# Fitting an antibody to a Burkholderia CsgH-like protein

A glutamate projects from a strand of the CsgH-like domain-containing protein from Burkholderia, among small serine and glycine residues. Nearby strands present a valine, histidines and several charged side chains. This surface is the target for an antibody Fv.

Target sequence: MVGIHDLNAYFDIAASAGGVNIVPHVQAAAPVDVSYSLRITKTGGAGSASLTRSGESRLAGGEDRPLATMRLSVDSGDICKATLVLHVNGEHAEYSVDCNPQRASN

Starting antibody: VH: QVQLVQSGAEVKKPGASVKVSCKASGYLFDDDSIHWVRQAPGQGLEWMGRILYDDGYTKYAPRLQDRVTMTRDTSTSTVYMELSSLRSEDTAVYYCARFGGFGLAYWGQGTTVTVSS VL: DVVMTQSPLSLPVTLGQPASISCKSSQSLRIGDDMDALNWFQQRPGQSPRRLIYEATIRDSGVPDRFSGSGSGTDFTLKISRVEAEDVGVYYCMQAYQYPWTFGQGTRLEIK

A model of the two together, with the target as the first chain:
Amino acid sequence: MVGIHDLNAYFDIAASAGGVNIVPHVQAAAPVDVSYSLRITKTGGAGSASLTRSGESRLAGGEDRPLATMRLSVDSGDICKATLVLHVNGEHAEYSVDCNPQRASN
Amino acid sequence: QVQLVQSGAEVKKPGASVKVSCKASGYLFDDDSIHWVRQAPGQGLEWMGRILYDDGYTKYAPRLQDRVTMTRDTSTSTVYMELSSLRSEDTAVYYCARFGGFGLAYWGQGTTVTVSS
Amino acid sequence: DVVMTQSPLSLPVTLGQPASISCKSSQSLRIGDDMDALNWFQQRPGQSPRRLIYEATIRDSGVPDRFSGSGSGTDFTLKISRVEAEDVGVYYCMQAYQYPWTFGQGTRLEIK
Repeated sequence: MVGIHDLNAYFDIAASAGGVNIVPHVQAAAPVDVSYSLRITKTGGAGSASLTRSGESRLAGGEDRPLATMRLSVDSGDICKATLVLHVNGEHAEYSVDCNPQRASN
Repeated sequence: QVQLVQSGAEVKKPGASVKVSCKASGYLFDDDSIHWVRQAPGQGLEWMGRILYDDGYTKYAPRLQDRVTMTRDTSTSTVYMELSSLRSEDTAVYYCARFGGFGLAYWGQGTTVTVSS
Repeated sequence: DVVMTQSPLSLPVTLGQPASISCKSSQSLRIGDDMDALNWFQQRPGQSPRRLIYEATIRDSGVPDRFSGSGSGTDFTLKISRVEAEDVGVYYCMQAYQYPWTFGQGTRLEIK
């Protein structure tokens, strides 16, 4: 049975015109049904924002699947956190990352 | 905003099949899924299964897996649930609901299926 | 299967008073820090279920703030701070942690 240990996740975070593109990826060693919740929070001088997305998907073995692309504007002083929760067959894992690439420049 | 609109009430005889439709008024994304839940008169709720909208892959409740089939038509944003070999105990309101927040966020209006001789 | 147990099954309440419904699961529903795969639904007479709470504690859009969810792991509570006449109906908890998804038996809330 495929479990949470047969999965890995990471974020592809790229600066874009006016902000950032955030693409979570899920890698599966074997075929698996996964459900997920993606939450992105941003706080800064312009205020706070929270974006959420959830879904269910079937992954093939050996697959690296990009989940939904999230786009948002960010300023260099904003705090941006992306959190992905994966759930498979009664097991779960959480992945978090700083999603403001412009903060690293200071 | 997504709304789920189901097909109308059905009256069936034992041994027949019923096919209930569930149409989304908005766009369904590849990672959306539609779940089905039924409620017999005066009873609680029973999860029947779900279909992934992207590839049509299904999971069914073990009690029903021999008789239930779920399908979808992406050209019309519609999901179907078919229950075969109907019995009087299949008399219920059948609901479709969209996955969200590790649960069922939006529910259709329900479809009454009555199985009687 | 994950067994969901609600108490009480019948809940007569005086208007304006608080109400509390317990839901216990036969195994942990944790899906992350401060997240559990637990939903609460309200079903008014003759209507479809309406989600009140998801992830155990998050109030769904349009749900009055007199409704709140608490708990984690295996023990969960739905509270109504001041019961109104429109709150009459049956309340269900549901786990979305493991297939088949399962509901509690329901708690019928009535005004006494």

The glutamate is Glu56, which initially hydrogen bonds with H:Ser33, H:His35 and L:Tyr99. H: and L: mark the heavy and light chains, unprefixed residues belong to the target, and numbering is sequential along each chain.

Every structure here is computed, and every binding outcome is a prediction drawn from it, not a measurement. Each candidate is made from and compared with the parent sequence, the best design so far.

## The Glu56 strand and its neighbours

What happens with H:Leu52 to Arg and H:Tyr57 to Thr in CDR-H2? The leucine lies against Glu56, Ser57 and Arg58, and the tyrosine against Asp33 and Arg58.

Prediction: The candidate is predicted to bind worse. H:Arg52 hydrogen bonds to the Glu56 backbone but sits near Arg65, while the threonine only grazes Arg58. Charge repulsion and lost aromatic packing may both contribute.

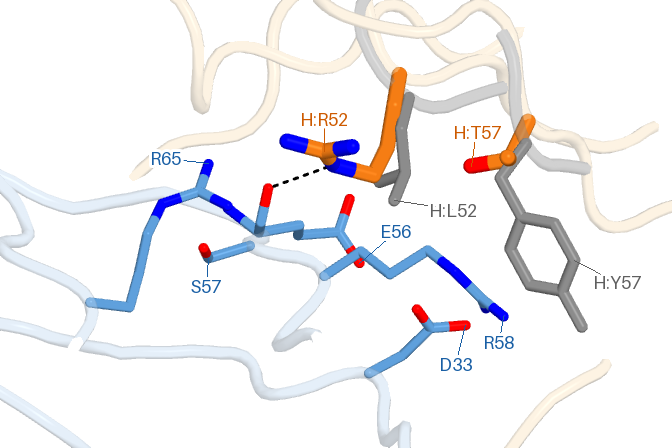
H:Leu52 to Arg and H:Tyr57 to Thr, with old side chains gray, new ones orange, and target Asp33, Glu56, Ser57, Arg58 and Arg65 blue. The close-ups each come from a single predicted structure, whose polar contacts are dashed; the text counts only contacts that most of the models share.

What about H:Gly101 to Asp with L:Gly32 to Val? The first glycine hydrogen bonds through its backbone to Ser54, and the second brushes His92 and Glu94.

Prediction: The pair is predicted to be tolerated, without gain, and is not kept. The Ser54 bond survives, probably because it needs no particular side chain, and the valine meets Val85.

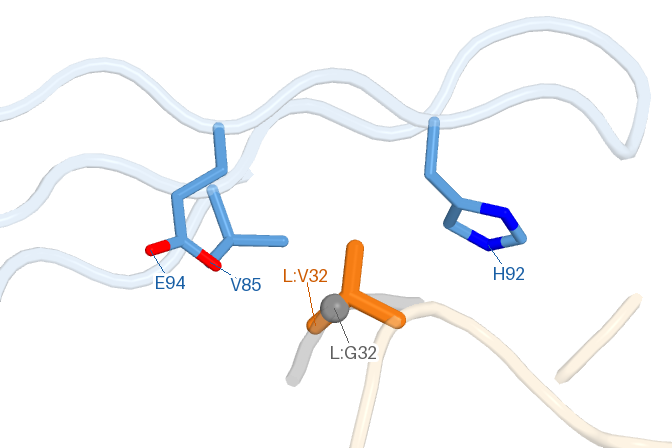
L:Gly32 to Val, with Val85, His92 and Glu94.

How do H:Arg50 to Tyr, H:Tyr57 to Asp and L:Ile31 to Tyr fare? The arginine forms a salt bridge with Asp33, the tyrosine contacts Asp33 and Arg58, and the isoleucine skims Val85, His87 and His92.

Prediction: Together they are predicted to be severely damaging. The antibody cannot be placed reliably, so its new contacts are unknown. Removing a positive charge and adding a negative one near Asp33 is a plausible cause.

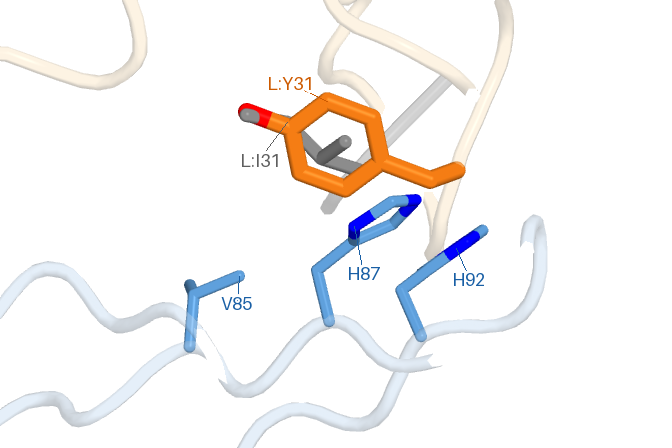
L:Ile31 to Tyr laid onto the parent's pose, with Val85, His87 and His92.

What follows from H:Gly100 to Asn, L:Arg30 to Asn and L:Gln98 to Glu? The arginine's backbone bonds to His92, while the glycine lightly touches Ser54, and the glutamine His87 and Gly90.

Prediction: Binding is predicted to stay about the same, and the parent sequence stands. H:Asn100 and L:Asn30 only graze Ser54 and His92 respectively, and L:Glu98 has no lasting contact. These side chains seem to contribute little.

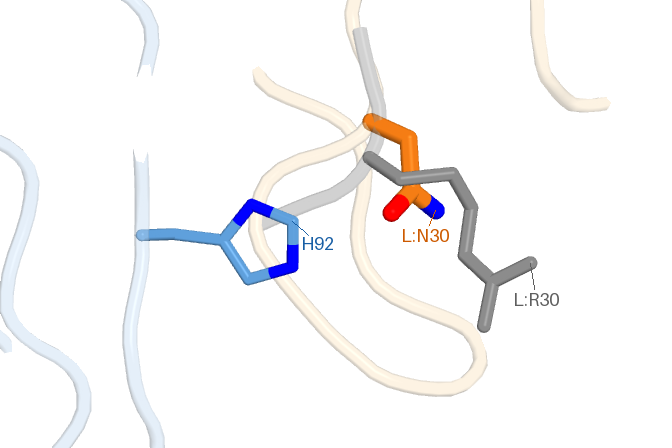
L:Arg30 to Asn, with His92.

What do H:Leu52 to Ile and H:Phe99 to Asn do? The leucine covers Glu56 through Arg58, and the CDR-H3 phenylalanine covers Ser54 through Glu56.

Prediction: This candidate is predicted to bind far worse, with no dependable placement. Gly55 leaves the strand exposed for a flat ring to cover, which asparagine probably cannot do, though isoleucine's different branching may also matter.

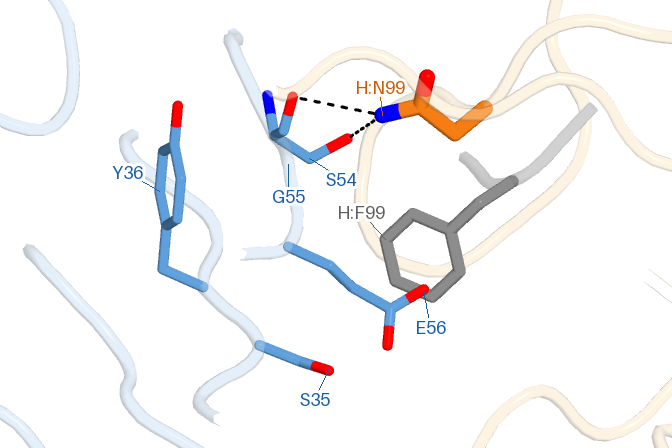
H:Phe99 to Asn, with Ser35, Tyr36, Ser54, Gly55 and Glu56.

## The histidine patch and charged rim

What is the effect of L:Ile31 to Asn with L:Tyr97 to His? The isoleucine skims Val85, His87 and His92, while the CDR-L3 tyrosine rests against and hydrogen bonds with His87 and Gly90.

Prediction: The candidate is predicted to bind better and becomes the parent sequence. L:Asn31 settles against His87, L:His97 keeps the backbone bond to His87 and contact with Gly90, and the L:Gly32 backbone gains a bond to His92. The loops may sit more closely, but neither substitution can be credited alone.

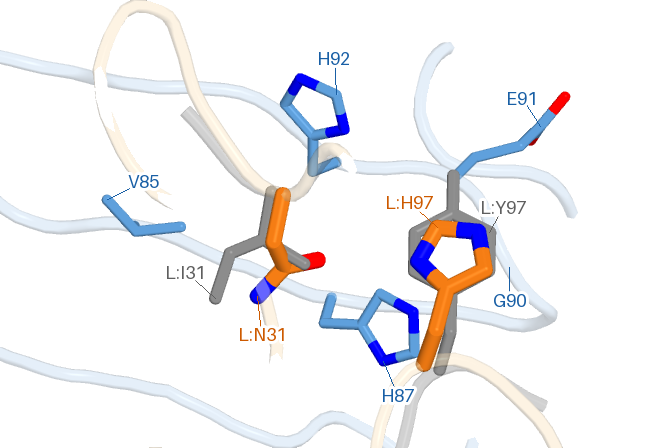
L:Tyr97 to His and L:Ile31 to Asn, with Val85, His87, Gly90, Glu91 and His92.

What if H:Asp55 to Ser accompanies L:Asp33 to Lys? The heavy-chain aspartate forms a salt bridge with Arg58, and the light-chain one lies near the similarly charged Glu94.

Prediction: The pair is predicted to be advantageous and is carried forward. The serine hardly reaches Arg58, but the lysine's backbone bonds to Glu94. New backbone bonds also link L:His97 to Gly90 and L:Tyr99 to Asn89. Relief of repulsion near Glu94 may outweigh the lost salt bridge.

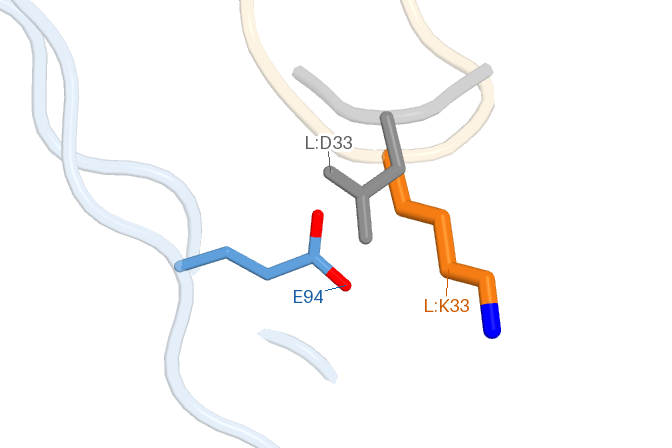
L:Asp33 to Lys, with Glu94.

## Around Gly55 and Glu56

How does H:Leu52 to Tyr with L:Tyr99 to Ala compare? The leucine lies along Glu56 to Arg58, and the tyrosine bonds to Glu56 and, through its backbone, Asn89.

Prediction: Much worse binding is predicted, and no trustworthy arrangement emerges. Alanine cannot supply the hydroxyl that Glu56 engages, and a ring at H:52 may crowd the strand.

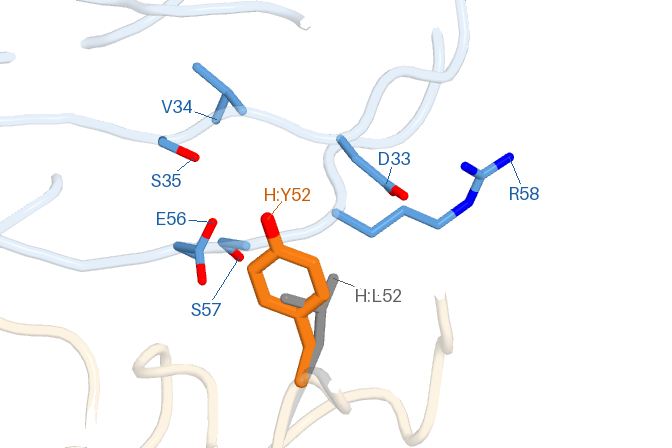
H:Leu52 to Tyr laid onto the parent's pose, with Asp33, Val34, Ser35, Glu56, Ser57 and Arg58.

What comes of H:Tyr57 to Met and H:Phe99 to Glu? The tyrosine leans on Arg58, and the phenylalanine on Ser35, Ser54, Gly55 and Glu56.

Prediction: These substitutions are predicted to be highly damaging, leaving the complex's geometry uncertain. Both remove a ring, and the new glutamate would probably bring negative charge close to Glu56.

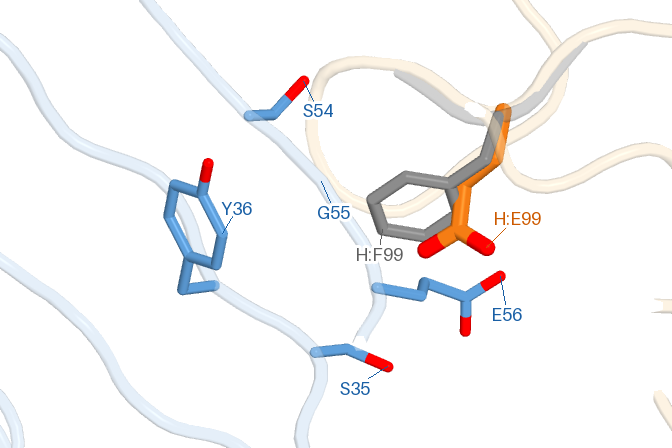
H:Phe99 to Glu laid onto the parent's pose, with Ser35, Tyr36, Ser54, Gly55 and Glu56.

And H:Asp31 to Met with H:Phe99 to Asn? The CDR-H1 aspartate bonds to Tyr36 and the Glu56 backbone, touches Gly55 and pairs with Arg53. The phenylalanine covers Ser35 and Ser54 through Glu56.

Prediction: The antibody is predicted to bind far worse and cannot be positioned with confidence. Ring loss at H:99 is a recurring suspect, although it is never tested alone.

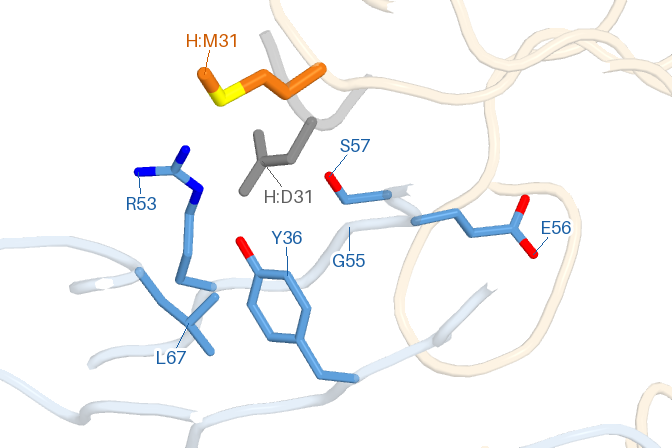
H:Asp31 to Met laid onto the parent's pose, with Tyr36, Arg53, Gly55, Glu56, Ser57 and Leu67.

Where do H:Asp32 to Leu and H:Leu52 to Val lead? The aspartate just brushes Glu56, while the original leucine spans Glu56 to Arg58.

Prediction: The combination is predicted to be very damaging, despite new salt bridges elsewhere. H:Leu32 finds no stable partner, and H:Val52 reaches only Glu56. Valine may be too short, and the aspartate may help shape its own loop.

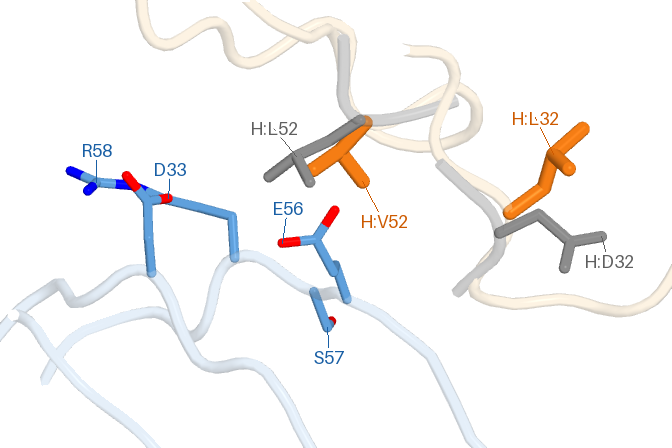
H:Leu52 to Val and H:Asp32 to Leu, with Asp33, Glu56, Ser57 and Arg58.

## From Val85 to the Tyr36 strand

What changes with L:Asn31 to Lys and L:Met35 to Trp in CDR-L1? The asparagine touches and bonds to His87, and the methionine rests on Val85.

Prediction: This candidate is predicted to bind worse. Tryptophan contacts Val85 and His92, but lysine holds no steady contact, and the CDR-L3 backbone bonds to Gly90 and Asn89 disappear. The larger residues may displace the neighbouring loop.

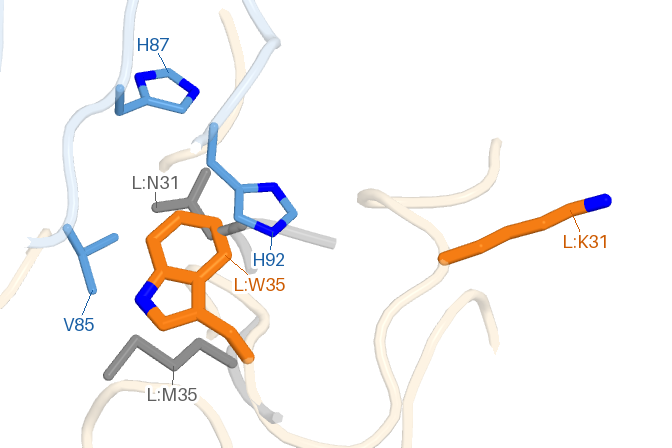
L:Asn31 to Lys and L:Met35 to Trp, with the parent laid onto the new pose beside Val85, His87 and His92.

How about H:His35 to Asn with L:Gly32 to Met? The histidine hydrogen bonds to Glu56, and the glycine grazes His92 and Glu94.

Prediction: Binding is predicted to be far worse. The asparagine loses Glu56, probably because it is too short. Methionine contacts Val85 and Glu94, while its neighbours lose bonds to His87 and Glu94. The earlier tolerance of valine at L:32 points toward the histidine loss, without clearing methionine.

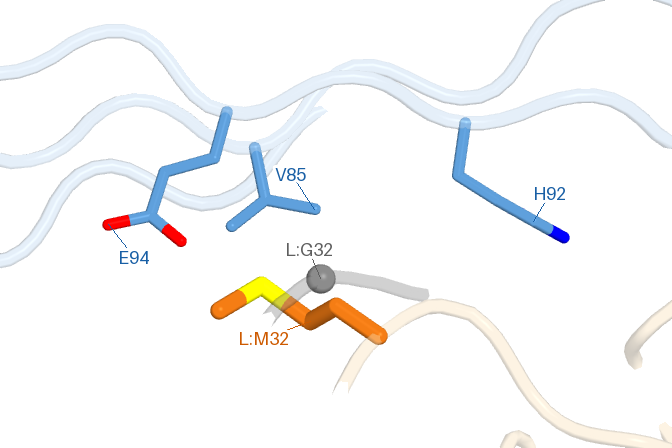
L:Gly32 to Met, with Val85, His92 and Glu94.

What results from H:Asp54 to Glu, H:Phe99 to Tyr and L:Asn31 to Ile? The aspartate has no regular target partner, the phenylalanine covers Ser35 and Ser54 through Glu56, and the asparagine bonds to His87.

Prediction: The set is predicted to be advantageous and gives the new parent sequence. H:Tyr99 still covers Ser54 through Glu56 and adds a hydrogen bond to the Tyr36 backbone. The restored L:Ile31 meets Val85 and His92, while H:Glu54 stays unengaged. L:His97 trades its bonds to His87 and Gly90 for bonding to His92. Adding a hydroxyl while keeping the ring plausibly helps, but so might the light-chain rearrangement.

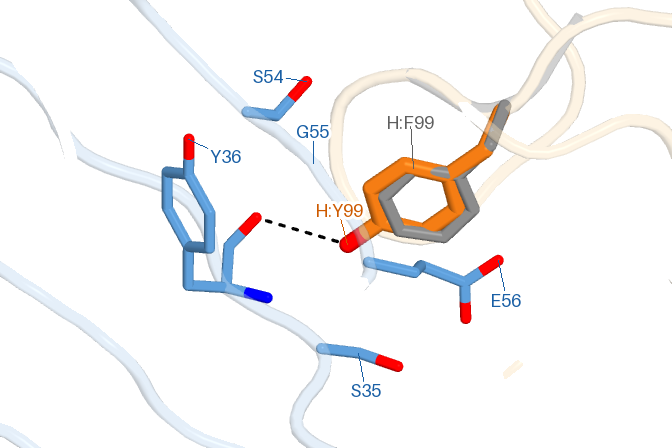
H:Phe99 to Tyr, with Ser35, Tyr36, Ser54, Gly55 and Glu56.

What do H:Asp31 to Ile and L:Ile58 to Thr bring? The aspartate bonds to Tyr36 and the Glu56 backbone and touches Gly55. The CDR-L2 isoleucine lies against Arg39.

Prediction: The pair is predicted to be neutral and is not retained. H:Ile31 disengages, L:Thr58 hydrogen bonds to Arg39, and H:Asp32 moves against Gly55. Either these gains compensate, or H:Asp31 matters less than its contacts suggest.

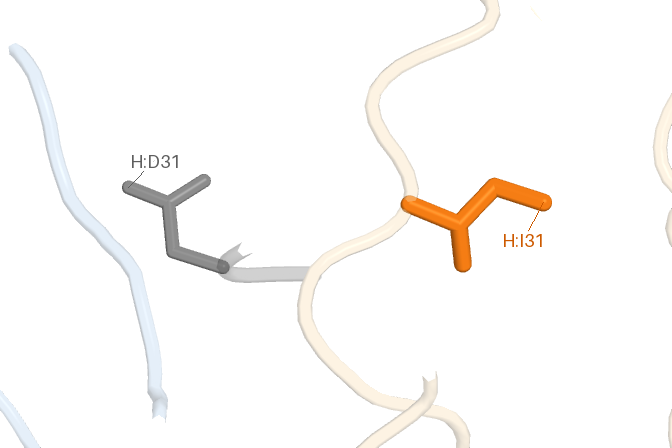
H:Asp31 to Ile, with the parent laid onto the new pose and no target residue near enough to draw.

How do H:Asp32 to Arg and H:Phe102 to Tyr perform? The aspartate brushes Glu56, and the phenylalanine lies across Ser35, Tyr36, Ser37, Val85, His87 and His92.

Prediction: The candidate is predicted to bind much worse. H:Tyr102 bonds to the backbones of Ser35, Tyr36 and Val85, but H:Tyr99 loses its Tyr36 bond, and H:Arg32 approaches Arg53. Repulsion or competition between the tyrosines could outweigh the added bonds.

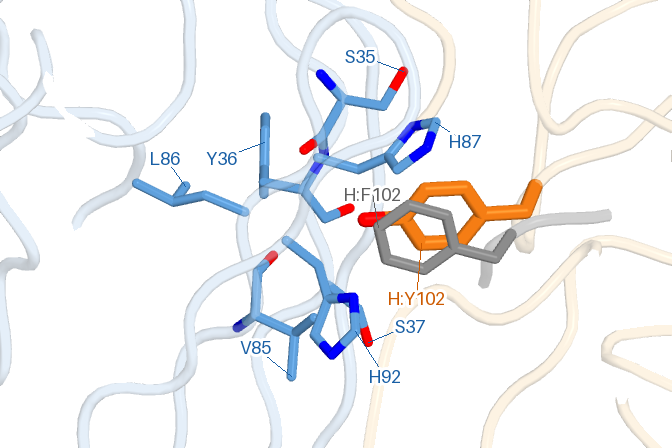
H:Phe102 to Tyr, with Ser35, Tyr36, Ser37, Val85, Leu86, His87 and His92.

## The whole interface

The best design carries H:Asp54 to Glu, H:Asp55 to Ser, H:Phe99 to Tyr, L:Asp33 to Lys and L:Tyr97 to His. It is predicted to bind far better than the start, with a confidently modelled interface.

Final antibody: VH: QVQLVQSGAEVKKPGASVKVSCKASGYLFDDDSIHWVRQAPGQGLEWMGRILYESGYTKYAPRLQDRVTMTRDTSTSTVYMELSSLRSEDTAVYYCARYGGFGLAYWGQGTTVTVSS VL: DVVMTQSPLSLPVTLGQPASISCKSSQSLRIGKDMDALNWFQQRPGQSPRRLIYEATIRDSGVPDRFSGSGSGTDFTLKISRVEAEDVGVYYCMQAHQYPWTFGQGTRLEIK

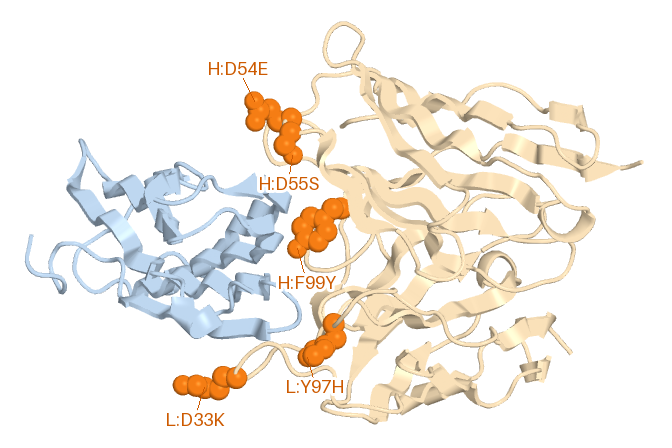
The final complex, with the target pale blue, the antibody pale orange and side chains that differ from the start as orange spheres.

Because substitutions always come in groups, preferences at single positions are inferences. The predictions favor surrounding Glu56 with hydrogen bond donors at H:Ser33, H:His35 and L:Tyr99. They favor covering the strands with an aromatic ring at H:99, preferably tyrosine, along with leucine at H:52 and phenylalanine at H:102. At the rim, they favor H:Arg50 opposite Asp33, H:Tyr57 against Arg58, and lysine over aspartate at L:33 near Glu94. L:Ile31 and L:Met35 give Val85 nonpolar partners, though L:31 also accepts asparagine, and L:His97 sits against His92.

The predictions argue against removing the H:99 ring, reshaping H:Leu52, replacing H:Asp32, stripping Glu56 of its partners or bringing like charges together. Extra contacts do not reliably improve predicted binding, especially when they displace existing ones.